Researcher: How does a nanobody grip a surface where greasy side chains lie among positive charges? The target is the ribonuclease P protein component from Betaproteobacteria.

Target sequence: MRTVRLTKPAQFEAVLAGGRRTGSRCFLARALPNAGAGPRLGLIVGKKVAPRAVDRNRVRRLVRIVHRQLAVELDALDVVVQLRDSPRSRDNAALFKELQELLRGLLTSGGT

Starting nanobody: EVQLVESGGGLVQPGGSLRLSCAASGSISSDYFMAWYRQAPGKGRELVAGITSDGSIRYADSVKGRFTISRDNAKNTLYLQMNSLRPEDTAVYYCAFYDIDEADGDWDLYWGQGTLVTVSS

Backbone model:
Amino acid sequence: MRTVRLTKPAQFEAVLAGGRRTGSRCFLARALPNAGAGPRLGLIVGKKVAPRAVDRNRVRRLVRIVHRQLAVELDALDVVVQLRDSPRSRDNAALFKELQELLRGLLTSGGT
Amino acid sequence: EVQLVESGGGLVQPGGSLRLSCAASGSISSDYFMAWYRQAPGKGRELVAGITSDGSIRYADSVKGRFTISRDNAKNTLYLQMNSLRPEDTAVYYCAFYDIDEADGDWDLYWGQGTLVTVSS
Repeated sequence: MRTVRLTKPAQFEAVLAGGRRTGSRCFLARALPNAGAGPRLGLIVGKKVAPRAVDRNRVRRLVRIVHRQLAVELDALDVVVQLRDSPRSRDNAALFKELQELLRGLLTSGGT
Repeated sequence: EVQLVESGGGLVQPGGSLRLSCAASGSISSDYFMAWYRQAPGKGRELVAGITSDGSIRYADSVKGRFTISRDNAKNTLYLQMNSLRPEDTAVYYCAFYDIDEADGDWDLYWGQGTLVTVSS
């Protein structure tokens, strides 16, 4: 199964309220077990943090790529990724590495 | 695009009450999550209470039994009734609105500018 977006308000809220948290320079991530529904991704990229659409789209693309690359490891997790600081000072390679470390950080307490 | 305006903050003695309001305007989808967050000096922003478009409600443990979140759908206004206020409730309170972007399947996040609540004797 391909990765699925978190679009239902109750599922989204549950991750924000109860999800295990990890952070990086530009991002905050939370993860909540989802009883085997497969990896799901909620994404928050606000205009206040990234006013330019090109920057928001760059972030969305990179987050989706990294989440898909780690989909096996993130199986059975609902993950929300939020942009919390401007991506303008970071190139694609730096953001990609940052996101890989961020999402892998969601796994460390569970048996990595 | 959604705009949020908070009001109702102020100075109150311990044990007192305040009611916060957050008026939302603009394009609003049928699926959303609204919440109150607060930020005390030198601390991060924390979730206080939230309500989904389908009516599910959640409170932080620190405010359960003292705070009540509600929404007036006709006015697109979110409320937070705060009773039995304590000095540790002192913070800037922010309204947050999470709206699904149906075209992208991603969440948009909007913040109000905040309203200050000070609880001191």

Modeller: It has to cover the nonpolar groups without leaving buried charges unpaired. All structures and effects here are computed, with no experimental confirmation. Numbering is sequential along each chain, with no antibody scheme, and the starting design is our first reference.

Researcher: What do D54R in CDR2 and D106R in CDR3 do?

Modeller: They are expected to hurt badly. D54 has no steady contact, but D106 forms salt bridges with target R60 and R64. The candidate has no reliable pose. Charge repulsion at 106 is plausible, though the changes aren't separated.

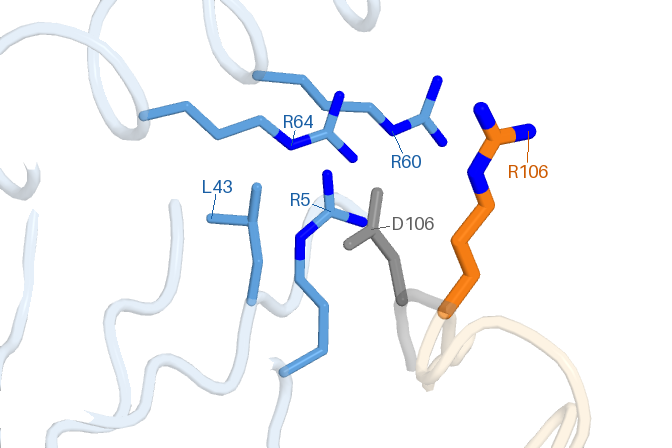
D106R, laid onto the reference pose near target R60 and R64, with the old side chain gray, the new one orange and target residues blue. The close-ups each come from a single predicted structure, whose polar contacts are dashed; the text follows the consensus of the predictions, so the two can differ.

Researcher: And F33H in CDR1 with I100L in CDR3?

Modeller: These should help greatly, and they enter the reference. The pose shifts: H33 meets target P9, where F33 lay against E13 and L16, while position 100 stays on target T7. Binder Y98 gains a hydrogen bond to target E13. Neither change can take the credit alone.

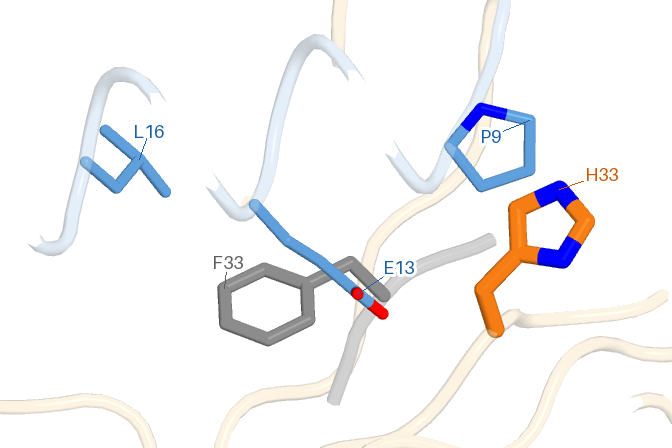
F33H beside target P9, E13 and L16.

Researcher: What about W107L in CDR3?

Modeller: It is expected to hurt. Tryptophan covers target L6, T7, K8 and F12 and hydrogen-bonds to the L6 backbone. Leucine keeps the backbone pairing with target L43 and touches P9, F12 and I44, but loses the L6 bond, probably because it lacks the ring NH.

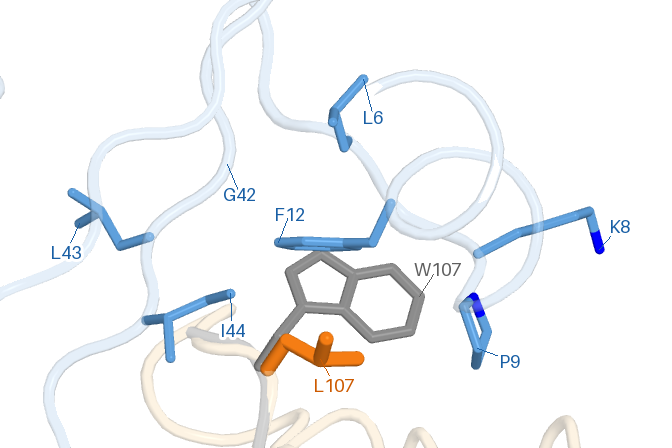
W107L among target L6, K8, F12 and L43.

Researcher: Y98F and D106F, both in CDR3?

Modeller: Expect them to hurt severely. No dependable pose emerges. The candidate gives up the hydroxyl that can bond to target E13 and the carboxylate paired with target R60, and either loss could matter.

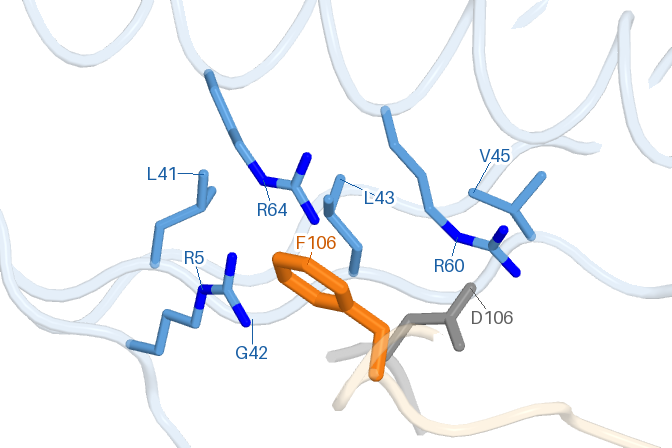
D106F near target L43, R60 and R64.

Researcher: Suppose we take Y98V with W107V.

Modeller: That should hurt a great deal, and the model cannot place the binder confidently. Both rings contact target F12 in the reference, and valines are probably too short to replace them.

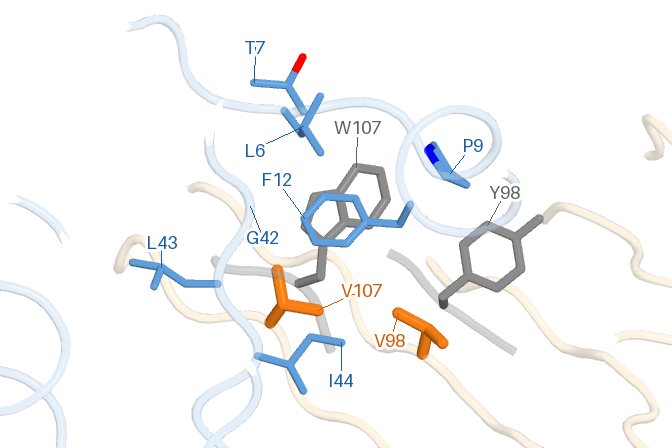
W107V and Y98V around target L6, P9, F12 and I44.

Researcher: How about Y98F with L109A, also in CDR3?

Modeller: Again they are expected to hurt heavily, leaving the pose uncertain. L109 covers target F12, L16 and I44. Alanine would expose some of that greasy patch, while phenylalanine forfeits the bond to target E13.

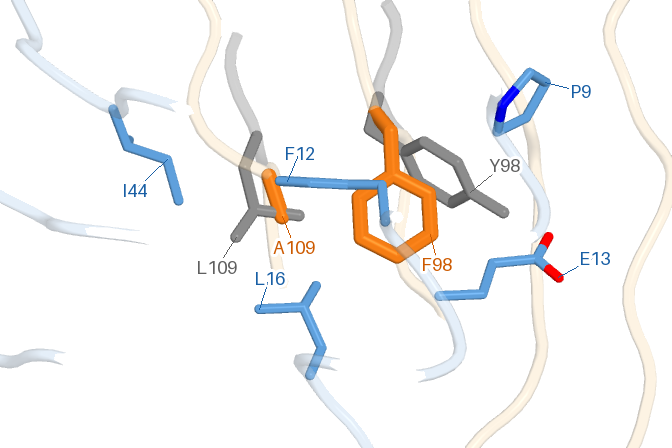
Y98F and L109A, laid onto the reference pose by target F12, E13, L16 and I44.

Researcher: G50I in CDR2 with D104A in CDR3?

Modeller: This pair is predicted to hurt sharply, with no trustworthy pose. G50 only grazes target E13, so isoleucine might crowd it. Alanine also removes D104's salt bridge to target R60.

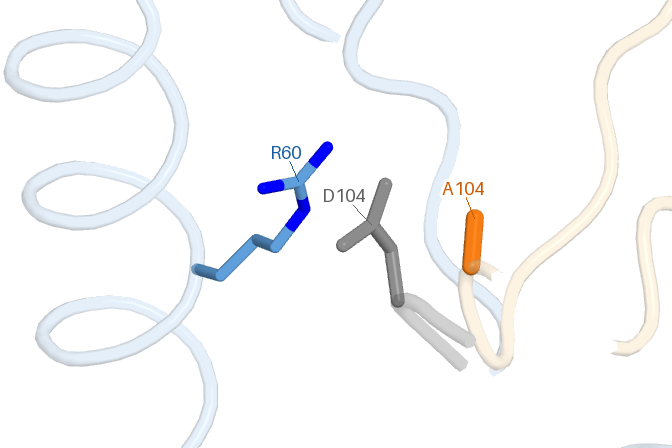
D104A, laid onto the reference pose beside target R60.

Researcher: What does H33M do alone?

Modeller: It is expected to help, and becomes the reference. Methionine trades histidine's contact with target P9 for F12, E13 and L16, suggesting that a flexible nonpolar chain suits this helix face. The pose shifts, and Y98 loses its bond to target E13. CDR2 gains contacts, including a bond from the I51 backbone to that same glutamate.

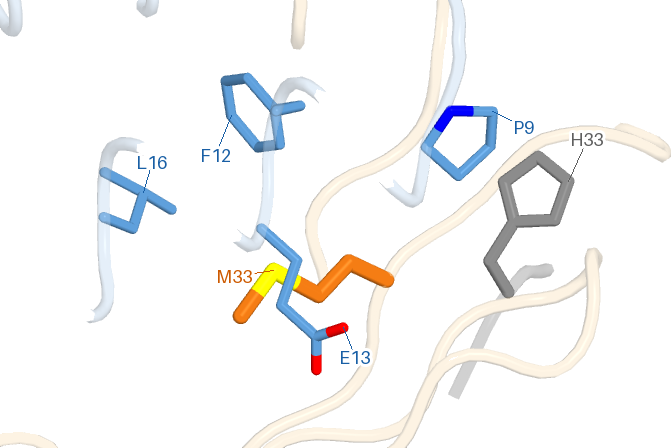
H33M against target P9, F12, E13 and L16.

Researcher: And D104K with D106R?

Modeller: They should hurt badly, and no convincing pose remains. D104 makes a backbone hydrogen bond with target R5, and D106 pairs with target R60 and R64. Positive charges are probably repelled by these arginines.

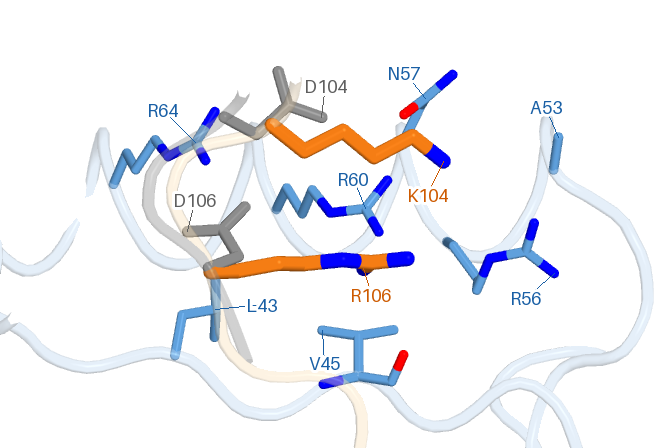
D106R and D104K, laid onto the reference pose near target R56, R60 and R64.

Researcher: W107R by itself?

Modeller: That single change is expected to hurt greatly, leaving the binder without a reliable placement. W107 rests against target T7, P9 and F12. Arginine can donate hydrogen bonds, but it likely makes a poor substitute for a broad ring in this largely nonpolar spot.

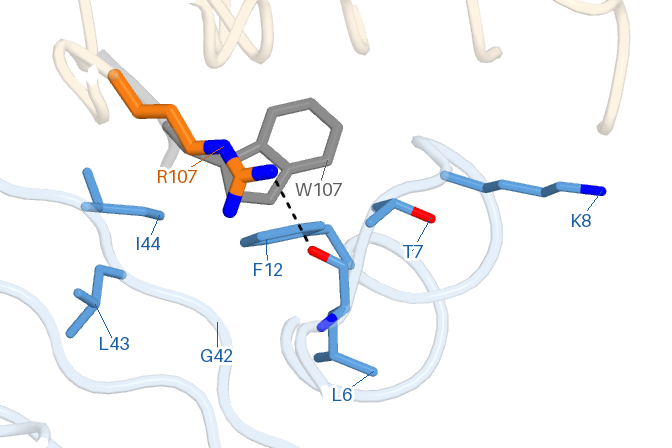
W107R among target L6, T7, K8 and F12.

Researcher: What follows from D54S and Y98N?

Modeller: The prediction is that they hurt severely, with no settled pose. D54 now touches target P9 and bonds to the A10 backbone, which serine may not reach. Asparagine puts a small polar group where Y98 covers target F12, L16 and I44.

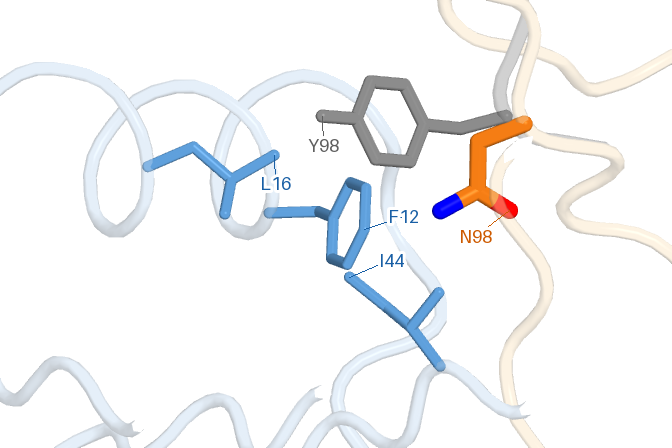
Y98N, laid onto the reference pose by target F12, L16 and I44.

Researcher: S56H in CDR2 with Y98T?

Modeller: These too should hurt a lot. Histidine stays against target A10 but loses serine's bond to E13. Threonine keeps only target F12 of the tyrosine's partners, and binder M33 loses F12 and L16, so the nonpolar patch looks poorly covered.

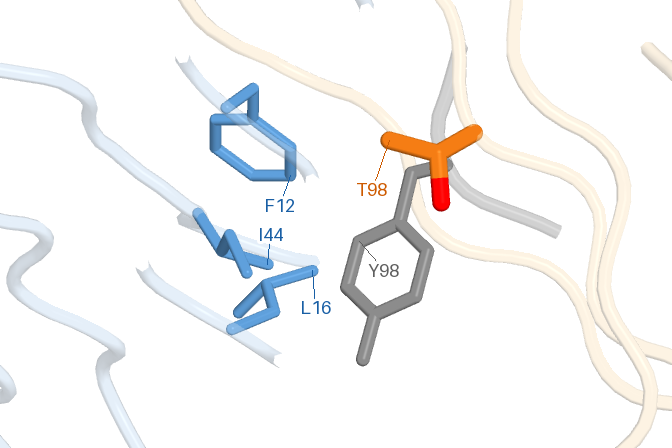
Y98T facing target F12, L16 and I44.

Researcher: And T52S in CDR2 with L100I?

Modeller: Together they are expected to hurt heavily. T52 sits against target P9 and E13, whereas serine only brushes P9. Position 100 still meets target T7. Binder I51 loses its bond to target E13, so threonine's methyl may help seat CDR2, although it isn't tested alone.

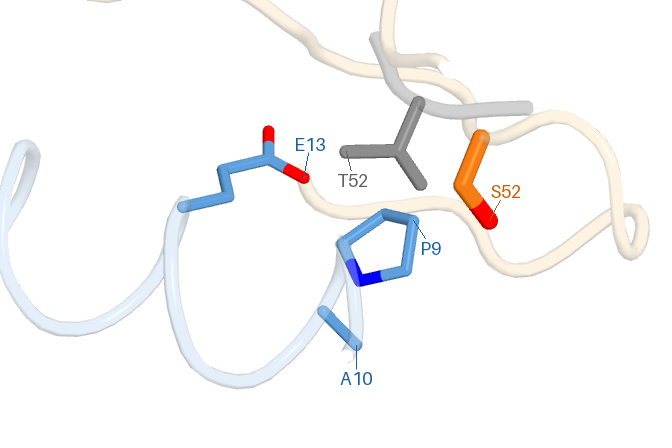
T52S beside target P9, A10 and E13.

Researcher: M33F with D99E in CDR3?

Modeller: That should hurt. Phenylalanine retains target E13 and L16 but loses F12, and binder I51 and D54 lose their hydrogen bonds to the target. Neither acid at 99 makes steady contact, which points tentatively to the rigid ring at 33.

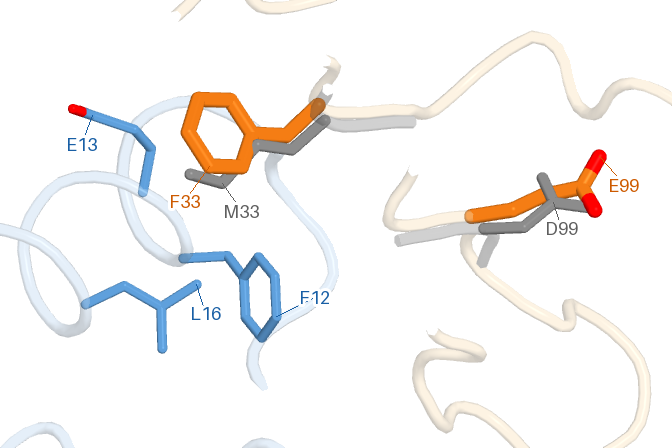
M33F and D99E, with target F12, E13 and L16.

Researcher: What about L109W?

Modeller: It is expected to hurt greatly, and the pose becomes unreliable. Leucine fits against target I44, where tryptophan is probably too bulky.

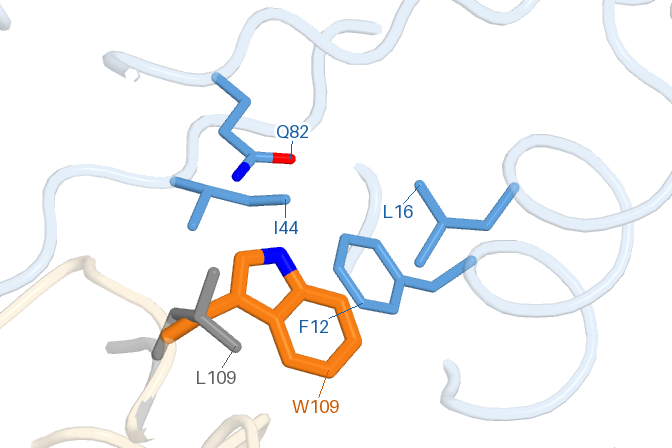
L109W, laid onto the reference pose near target F12, L16, I44 and Q82.

Researcher: D31E in CDR1 with Y98F?

Modeller: Expect this candidate to hurt badly. E31 makes fuller contact with target P9 than D31 did, and F98 keeps target F12, L16 and I44. Binder D54 loses target P9 and A10, but the contacts hardly explain so large an effect.

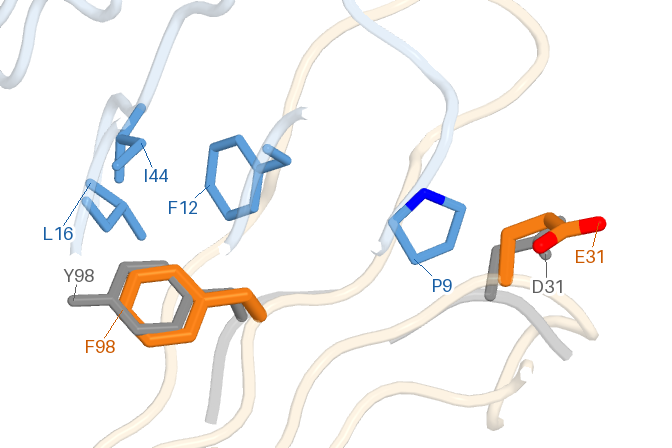
Y98F and D31E near target P9, F12, L16 and I44.

Researcher: And D31N with D104A?

Modeller: They are expected to help, and both are kept. N31 settles against target P9, which D31 only skimmed. A104 keeps the backbone bond with target R5 and adds one with R64. The acid at 104 thus seems dispensable in this pose, though neither change is isolated. That casts suspicion on G50I in the earlier pairing, made on a different reference.

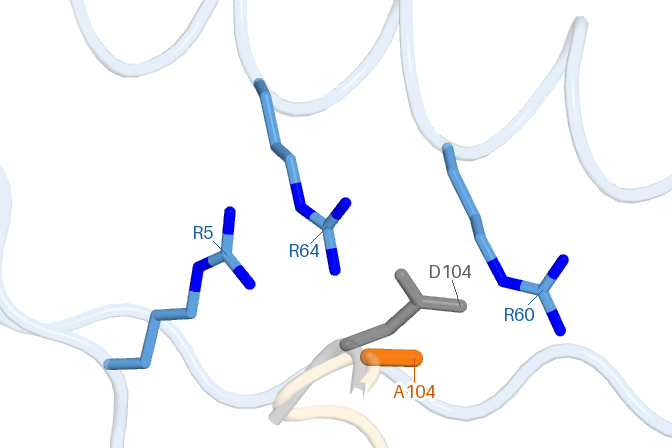
D104A near target R5, R60 and R64.

Researcher: Which design comes out best overall?

Modeller: This last one, carrying D31N, F33M, I100L and D104A. Its modelled interface is confident, and it is predicted to be far better than the start.

Final nanobody: EVQLVESGGGLVQPGGSLRLSCAASGSISSNYMMAWYRQAPGKGRELVAGITSDGSIRYADSVKGRFTISRDNAKNTLYLQMNSLRPEDTAVYYCAFYDLDEAAGDWDLYWGQGTLVTVSS

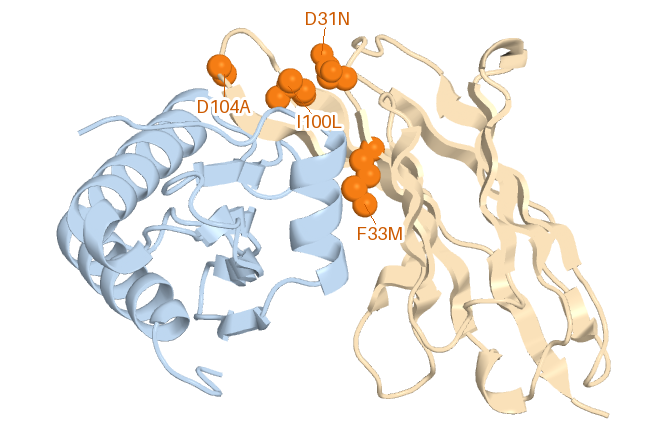
The final complex, with the target pale blue, the binder pale orange and side chains that differ from the start as orange spheres.

Researcher: So what does this target want from a binder?

Modeller: The predictions favor well-fitted nonpolar cover for target F12, L16 and I44, supplied by binder M33, Y98 and L109. They favor tryptophan at 107, which covers target P9 and F12, bonds to the L6 backbone and pairs with the L43 strand. They also favor an acid at 106 facing target R60, while alanine can serve at 104. In CDR2, T52, D54 and S56 hold the target helix from P9 to E13, though evidence for these positions, and for 98 and 106, comes from paired changes.

The predictions argue against positive charge at 104 and 106, leucine or arginine at 107, and extra bulk at 109. Every candidate replacing Y98 also fares much worse, even with phenylalanine, so tyrosine is the safer choice there.